# Designing a minibinder against a Dabb family protein

The target is a Dabb family protein from Alphaproteobacteria.

Target sequence: MSFRHITLVRFKPELTEAERLAYATAVIALHRDKGREVAAAPNVGSGPNHYDFAATVDFPDEAAFRAYIASPEHKAYVENFGKPMVDQLAVIQQII

Starting binder sequence: GEEETRRRVVEMFEKILSAVRRGASDDEIRRMLLEMFMYGRKESGFSAAEVLQTVYDNFRLSHSEVIIVGKLGARAEREMRRLEAS

Computed backbone of the complex, before any changes:
């Protein structure tokens, strides 16, 4: 049983390819450094309602997810990547 | 060719990573990243993103190191585009 957190991101229109890559790399490094299973990649689909990027992270349970949300690592990620780069964000959590 | 360019990019980034770990100034790191991006552009037509992909493929950077490289890389990329436009 895993607690899966999925984030869909639309980037601010002025972001460069290098900035988008930095976002993806940072979210992977953040979770990898804590031993979590993470998959993150840009959108390859088309259409007016598509997001630009998705990240999927598996936590052992909801308590671990809540600890992450409250963590200094998460706060740093939000300040350095989320706020300056993200235009729209959608999230879901699943038990799998 | 492209393989030789990637090898040289790795060599250039070794120096950049050393500077990051020494606590070099943002301006110094940005200038080194710019030089690396311009090299990749000149030698093989690589975008800044393609150069950084080579870096991320060949180095295991901590989250804090990705923050520094990503932010200063974005500044260097914008500077390179300005230089190419003039």
């Amino acid at each position: 049983m895993s607690f899966r957190h999925i984030t869909l991101v639309r980037f601010k229109p002025e972001l460069t390819e290098a900035e988008r890559l930095a976002y993806a790399t940072a979210v992977i490094a953040l979770h990898r450094d804590k031993g979590r299973e993470v998959a993150a990649a840009p959108n390859v689909g088309s259409g007016p309602n598509h997001y630009d990027f998705a990240a999927t992270v598996d936590f052992p349970d909801e308590a671990a997810f809540r600890a992450y949300i409250a963590s200094p690592e998460h706060k740093a990620y939000v300040e350095n990547f989320g706020k300056p780069m993200v235009d729209q964000l959608a999230v879901i959590q699943q038990i799998i | 060719g492209e393989e030789e360019t990637r090898r040289r990019v790795v060599e250039m980034f070794e120096k950049i990573l050393s500077a990051v770990r020494r606590g070099a100034s943002d301006d110094e790191i940005r200038r080194m990243l710019l030089e690396m991006f311009m090299y990749g552009r000149k030698e093989s037509g690589f975008s800044a993103a393609e150069v950084l992909q080579t870096v991320y493929d060949n180095f295991r950077l901590s989250h804090s190191e990705v923050i520094i490289v990503g932010k200063l890389g974005a500044r260097a990329e914008r500077e390179m585009r300005r230089l190419e436009a003039s």

All structures and binding outcomes here are predicted by computation, and none has been measured.

## Step 1. Leu52Phe + Tyr56Met

What happens when the starting binder, our first reference, receives Leu52Phe + Tyr56Met in helix 3?

Prediction: The mutant comes out behind, and the reference stays. In the reference, binder Leu52 grazes target Ala18 and Leu21, while binder Tyr56 rests against target Leu21 and Thr25. The mutant cannot be placed reliably on the target, so its contacts offer no explanation. Extra bulk at 52 or the missing ring at 56 could be responsible.

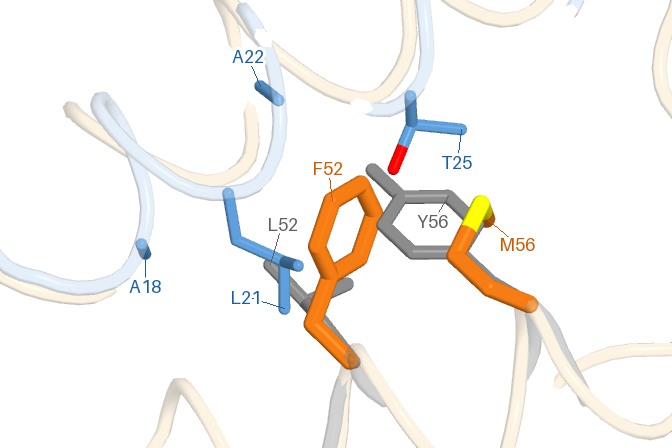
Leu52Phe + Tyr56Met, with old side chains in gray, new ones in orange, and target Ala18, Leu21, Ala22 and Thr25 in blue. These views use one predicted model apiece and draw its polar contacts as dashes; a bond that most other predictions lack is treated as absent in the text.

## Step 2. Ser44Ala + Gly70Ala

How does the binder respond to Ser44Ala + Gly70Ala, in helices 2 and 4?

Prediction: Predicted binding is much stronger, and this design becomes the reference. Binder Gly70 only brushes target Ala22, whereas the methyl group of Ala70 meets target Phe81. Binder His63 also gains target Ala29 and Phe81, although binder Ala74 and Glu77 let go of target Glu19 and Thr16, respectively.

Position 44 has no lasting target contact in either form. Ala70 plausibly fills a small gap and steadies its helix better than glycine, but the mutations are not tested separately.

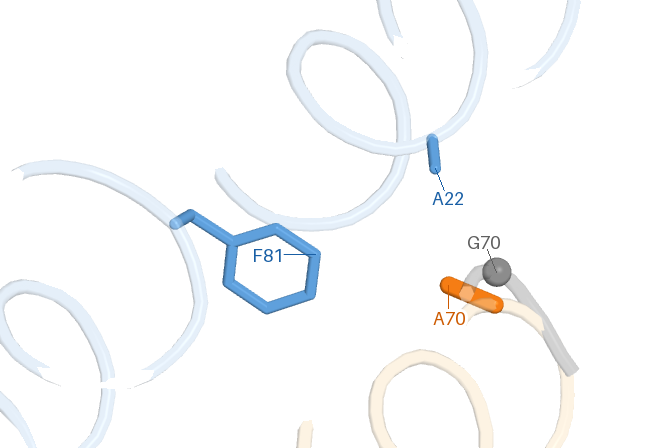
Gly70Ala beside target Ala22 and Phe81.

## Step 3. Glu50Asp + His63Phe

What follows from Glu50Asp + His63Phe, in binder helices 3 and 4?

Prediction: The pair comes out far ahead and is carried forward. Binder His63 lies among target Ala26, Ala29, Leu30, Tyr77 and Phe81, and hydrogen-bonds to the Ala26 backbone. Phe63 gives up that bond but keeps these neighbours, adds target Ala76, and preserves its own backbone hydrogen bond to target Asp33.

This largely nonpolar pocket probably suits a hydrocarbon ring better than a polar one. Position 50 stays off the interface, making Phe63 the likelier contributor.

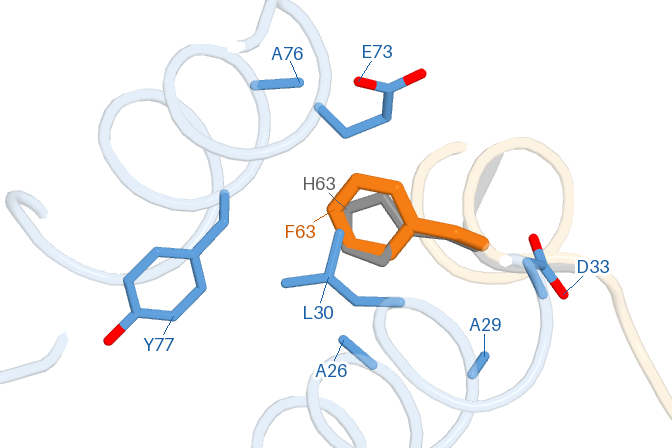
His63Phe among target Ala26, Ala29, Leu30, Asp33, Ala76 and Tyr77.

## Step 4. Tyr56Phe + Arg81Leu

Does Tyr56Phe + Arg81Leu, in binder helices 3 and 4, make a difference?

Prediction: The change is predicted to be helpful and joins the reference. Binder Phe56 retains tyrosine's contacts with target Leu21 and Thr25 and adds Ala22. Binder Ala74 regains target Glu19, and binder Glu77 again hydrogen-bonds to target Thr16.

Binder position 81 has no persistent target contact just before or after this step. Removing the hydroxyl at 56 may let the ring settle more closely, though an indirect effect of Leu81 remains possible.

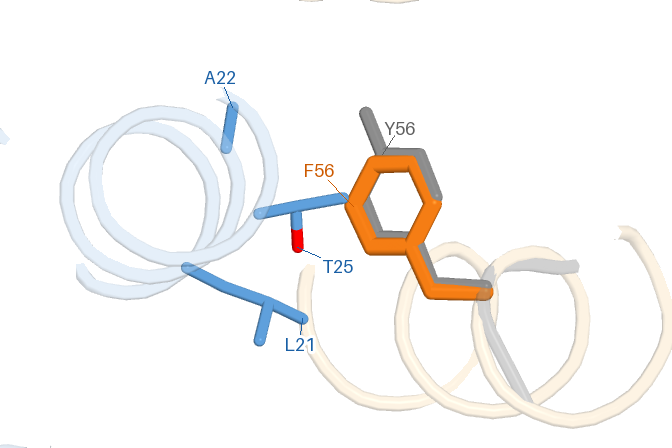
Tyr56Phe next to target Leu21, Ala22 and Thr25.

## Step 5. Asp27Glu + Gln53Arg

How does the binder fare with Asp27Glu + Gln53Arg, in helices 2 and 3?

Prediction: Predicted binding is about the same, so the reference is kept. Binder position 27 does not engage the target, and Arg53 leans on target Leu21 as Gln53 does. Both side chains have a hydrocarbon stem, which may matter more to a neighbouring leucine than the group at the tip.

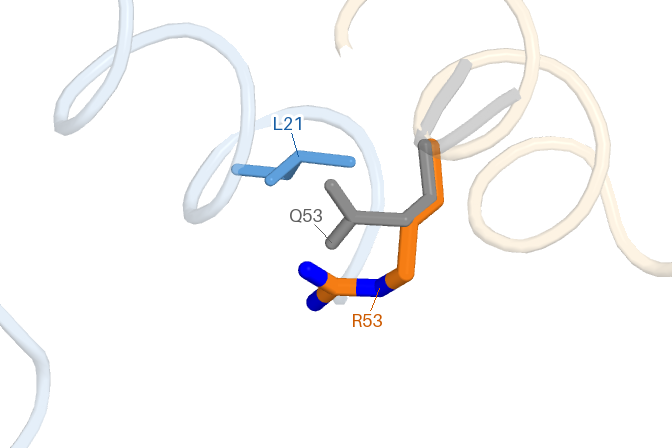
Gln53Arg beside target Leu21.

## Step 6. Leu52Ser + Phe63Leu

What is the effect of Leu52Ser + Phe63Leu, which shrinks side chains in binder helices 3 and 4?

Prediction: The pair is predicted to be harmful and is dropped. Binder Leu63 keeps target Ala26, Leu30 and the bond to Asp33, and picks up Glu73, but loses Ala29, Ala76, Tyr77 and Phe81. Binder Val66 gains target Phe81, while binder Ala49 loses target Ala18.

Binder Ser52 skims the target much as leucine does. The likelier cause is that Leu63, although hydrophobic, cannot span the pocket as a ring can.

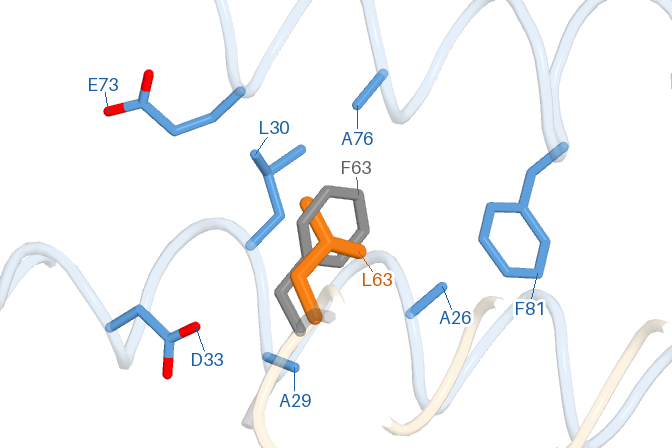
Phe63Leu among target Ala26, Ala29, Leu30, Asp33, Glu73, Ala76 and Phe81.

## Step 7. Glu2Arg + Ala74Leu

Where does Glu2Arg + Ala74Leu, in helices 1 and 4, leave the binder?

Prediction: It falls behind the reference, and neither mutation is kept. Binder position 2 is outside the interface. Leu74 still meets target Glu19, but binder Phe56 loses target Ala22, and binder Glu77 loses its contact and hydrogen bond with target Thr16. The bulkier leucine may hold this end of helix 4 away from the target.

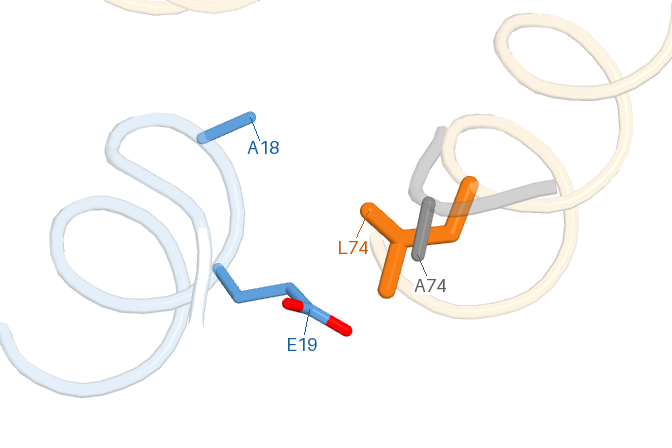
Ala74Leu near target Ala18 and Glu19.

## Step 8. Phe63Leu + Val66Ile

What does Phe63Leu + Val66Ile do on neighbouring turns of binder helix 4?

Prediction: Predicted binding is weaker, and the reference stands. Binder Ile66 touches target Thr25 and Ala26, just as valine does. Binder Leu63 reaches only target Ala26 and Glu73, losing the rest of the pocket and the backbone bond to Asp33. Leu63 has now fallen behind with different partner mutations, which strengthens the case for an aromatic ring here.

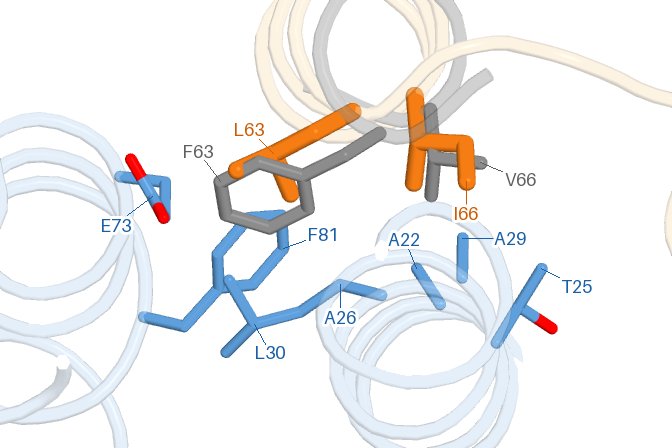
Phe63Leu + Val66Ile with target Thr25, Ala26, Ala29, Leu30, Glu73 and Phe81.

## Step 9. Arg60Pro + Glu65Asp

How does Arg60Pro + Glu65Asp, in a binder loop and the following helix 4, compare with the reference?

Prediction: The designs come out roughly level, and the pair is not adopted. Binder Arg60 has only a glancing contact with target Arg32, which Pro60 lacks. Position 65 has no regular target partner as either acid. Removing a positive charge near another might seem attractive, but this encounter is probably too marginal to matter.

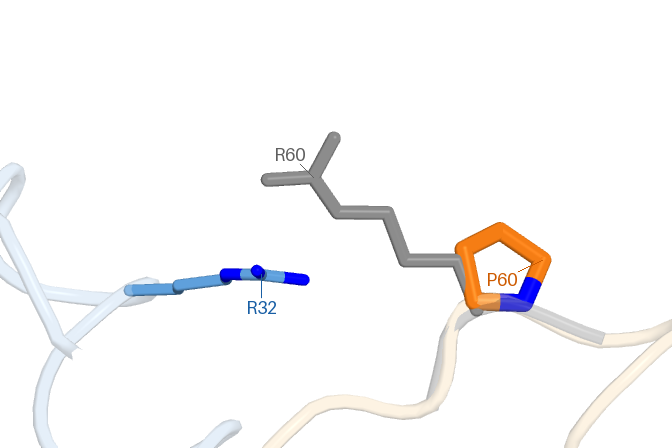
Arg60Pro near target Arg32.

## Step 10. Phe56Gln + Ala70Met

What comes of Phe56Gln + Ala70Met, in binder helices 3 and 4?

Prediction: The mutant comes out far behind and is set aside. Binder Gln56 hydrogen-bonds to target Thr25 but loses the ring's close fit against Leu21, Ala22 and Thr25. Binder Met70 contacts target Ala22 instead of Phe81.

The new hydrogen bond may not repay the lost nonpolar contact, and methionine may be too long for the space alanine occupies. Their shares cannot be separated.

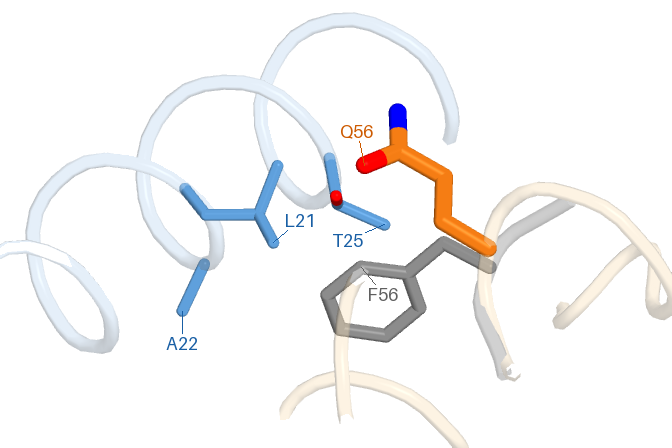
Phe56Gln beside target Leu21, Ala22 and Thr25.

## Step 11. Ile67Met + Ala74Leu

How does binder helix 4 take to Ile67Met + Ala74Leu?

Prediction: Binding is predicted to weaken, so the reference is unchanged. Binder Met67 keeps isoleucine's contacts with target Asn80 and Phe81 and adds Ala76. Binder Leu74 reaches target Ala18 as well as Glu19.

However, binder Phe56 again loses target Ala22, and binder Glu77 loses target Thr16. These losses match step 7, pointing to Leu74 and leaving the effect of Met67 uncertain. Contacts gained locally can come with losses elsewhere.

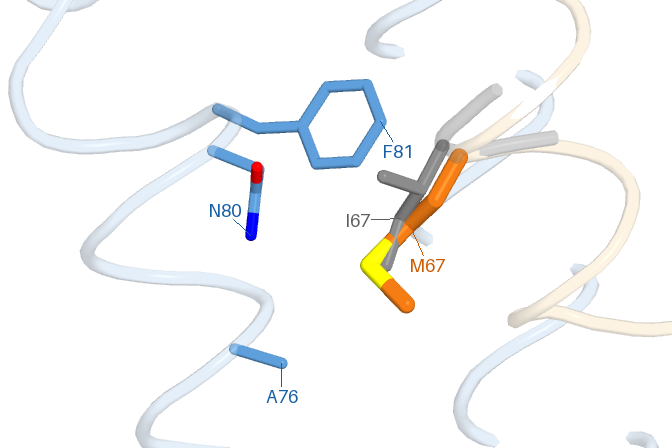
Ile67Met next to target Ala76, Asn80 and Phe81.

## Step 12. Lys15Arg + Asp50Glu

What happens with Lys15Arg + Asp50Glu, in binder helices 1 and 3?

Prediction: The pair is predicted to be harmless but brings no clear gain, and it is not kept. Both mutations preserve charge, and neither position engages the target before or after. Restoring Glu50 without evident cost supports the inference that Phe63 drives the gain in step 3.

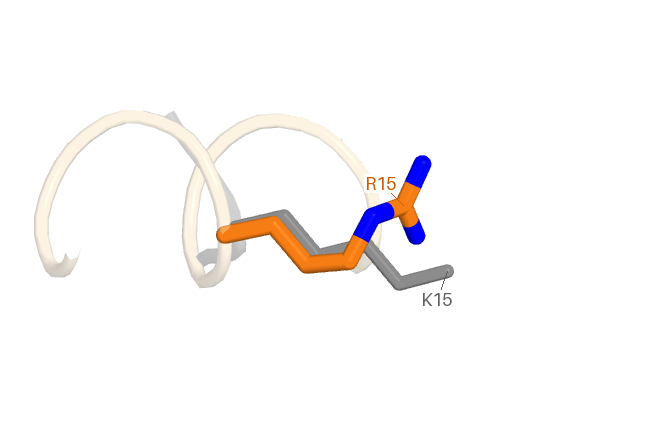
Lys15Arg, with no target residue close enough to be drawn.

## Step 13. Phe56Met + Ala70Phe

What if Phe56Met + Ala70Phe removes a ring from binder helix 3 and adds one to helix 4?

Prediction: Predicted binding is much weaker, and both mutations are discarded. Binder Met56 retains only target Thr25. Binder Phe70 leaves target Phe81 for Leu21, Ala22 and Thr25, the patch that Phe56 covers in the reference. Binder Ala74 and Glu77 lose target Glu19 and Thr16.

A ring apparently cannot serve this patch equally well from position 70, perhaps because it wedges the surfaces apart.

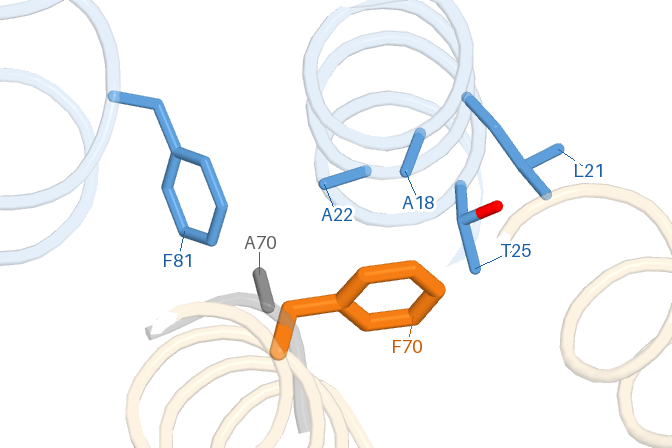
Ala70Phe among target Ala18, Leu21, Ala22, Thr25 and Phe81.

## Step 14. Ser62Ala + Glu77Gly

How do Ser62Ala + Glu77Gly, in the loop before helix 4 and in that helix, affect the binder?

Prediction: The design comes out behind and is not carried forward. Binder Ala62, like serine, only grazes target Ala29 and Asp33. Gly77 has no side chain to touch or hydrogen-bond to target Thr16, and binder Ala74 also loses target Glu19. The cost probably comes from those lost interactions, from glycine loosening the helix, or from both.

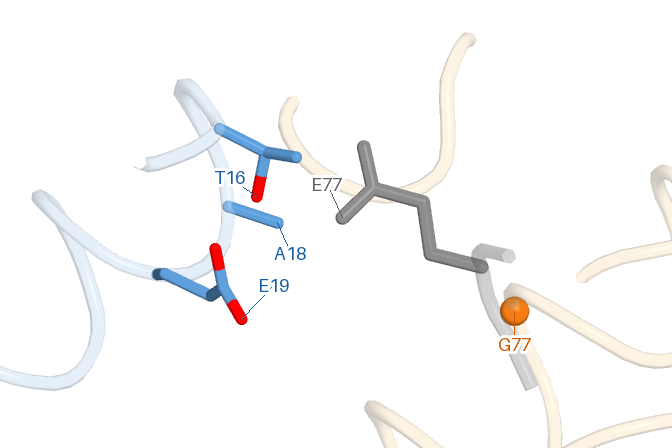
Glu77Gly near target Thr16, Ala18 and Glu19.

## Step 15. Phe56Leu + Ala70Lys

What is the result of Phe56Leu + Ala70Lys, in binder helices 3 and 4?

Prediction: The pair is predicted to be very harmful, and the reference stays. Binder Leu56 holds only target Leu21. Binder Lys70 keeps target Phe81, reaches Met85 and hydrogen-bonds to the Asn80 backbone, while binder Val66 also gains target Phe81.

Against these gains, binder Ala49 loses target Glu17, binder Ala74 loses target Glu19, and the hydrogen bond to target Thr16 breaks. As in steps 10 and 13, either the missing ring at 56 or the bulk at 70 could dominate.

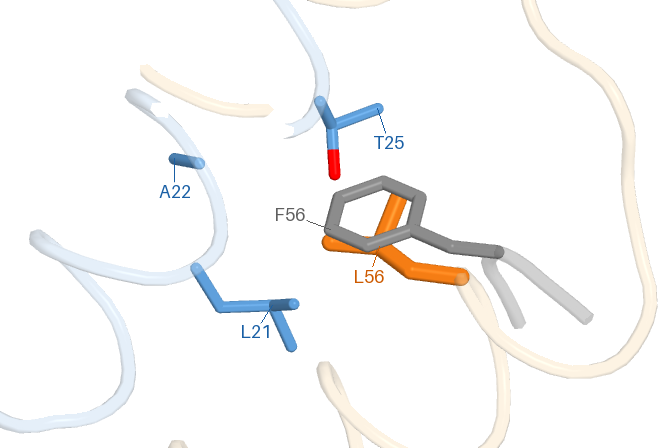
Phe56Leu beside target Leu21, Ala22 and Thr25.

## Step 16. Gly1Ser + Gln53Glu

Does Gly1Ser + Gln53Glu, at the binder's N-terminus and in helix 3, shift the balance?

Prediction: Predicted binding is essentially unchanged, and the reference is retained. Binder position 1 is clear of the interface, and Glu53 touches target Leu21 more lightly than glutamine does. Together with step 5, this suggests that position 53 accepts either charge and that its contact contributes little.

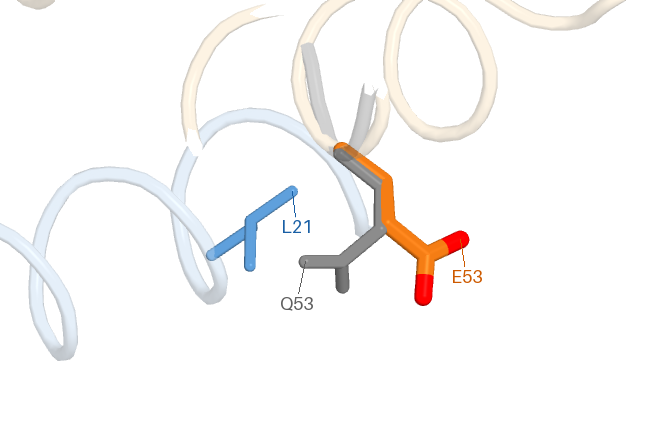
Gln53Glu next to target Leu21.

## Step 17. Ser62Ile + Val66Ser

How does the binder handle Ser62Ile + Val66Ser, in the loop and the adjoining helix 4?

Prediction: It comes out far behind, and the pair is rejected. Binder Ser66 loses valine's contacts with target Thr25 and Ala26 and merely brushes Phe81. Binder Ile62 keeps only a faint contact with target Asp33. The whole binder shifts, with its Ala49 losing target Ala18 and its Phe56 losing target Leu21 and Ala22.

Val66 probably acts as a nonpolar support that small, polar serine cannot replace, although Ile62 may also disturb the loop.

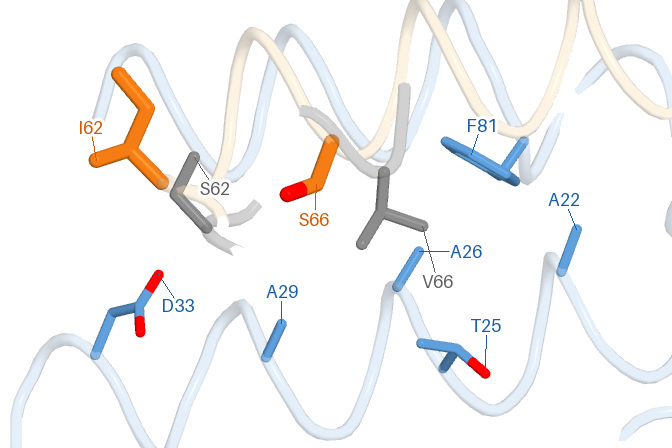
Ser62Ile + Val66Ser with target Ala22, Thr25, Ala26, Ala29, Asp33 and Phe81.

## Step 18. Leu52Tyr + Phe63Asp

What does Leu52Tyr + Phe63Asp bring to binder helices 3 and 4?

Prediction: Predicted binding is far weaker, and the reference remains. No dependable bound arrangement emerges, so the new contacts are unknown. Binder Asp63 would put a short, charged side chain in the mostly nonpolar pocket that Phe63 fills, near acidic target Asp33 and Glu73. Tyr52 may also contribute, since the mutant with a ring at 52 in step 1 likewise cannot be placed.

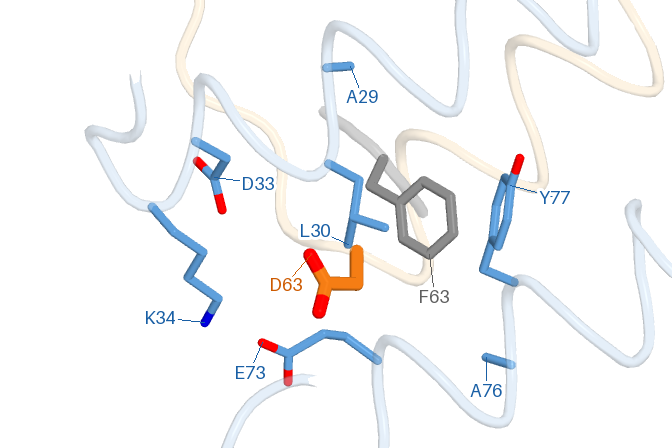
Phe63Asp with target Ala29, Leu30, Asp33, Lys34, Glu73, Ala76 and Tyr77.

## The best design

The best design overall is the reference from step 4, carrying Ser44Ala + Glu50Asp + Tyr56Phe + His63Phe + Gly70Ala + Arg81Leu. It comes out far ahead of the starting binder in the prediction, and its interface is modelled with confidence.

Final binder sequence: GEEETRRRVVEMFEKILSAVRRGASDDEIRRMLLEMFMYGRKEAGFSAADVLQTVFDNFRLSFSEVIIVAKLGARAEREMLRLEAS

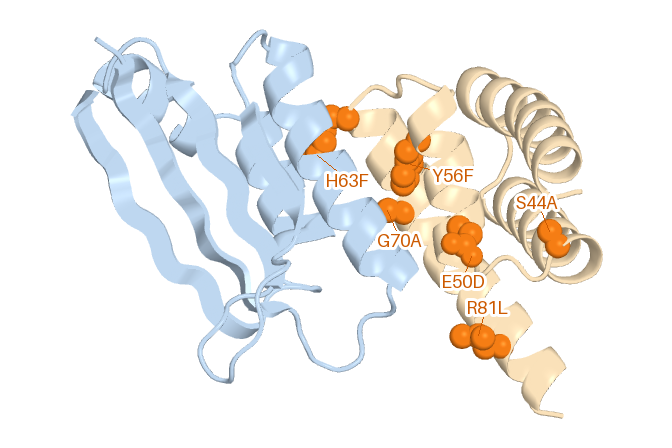
The whole final complex, with the target in pale blue, the binder in pale orange, and side chains that differ from the start as orange spheres.

## What this target wants from a binder

The predictions favor a closely fitting, mostly nonpolar face on binder helices 3 and 4. Phenylalanine at 63 fills the pocket lined by target Ala26, Ala29, Leu30, Ala76, Tyr77 and Phe81, and phenylalanine at 56 covers target Leu21, Ala22 and Thr25. Binder Val66 supplies a compact hydrophobic contact with target Thr25 and Ala26, while binder Ile67 lies against target Asn80 and Phe81.

Alanine is favored at binder positions 70 and 74, where space appears limited. At the edge, the best design has binder Ala49 against target Glu17 and Ala18, a hydrogen bond from binder Glu77 to target Thr16, and a salt bridge from binder Arg78 to target Glu19. Positions 49 and 78 are never varied, so their preferences are unknown.

The predictions disfavor binders that lose the ring at 56 or 63, add bulk at 70 or 74, or carry serine at 66, glycine at 77 or a ring at 52. Because mutations come in pairs, each of these individual preferences is an inference. Charge changes at 53 and 60 appear to matter little, as do conservative swaps away from the interface.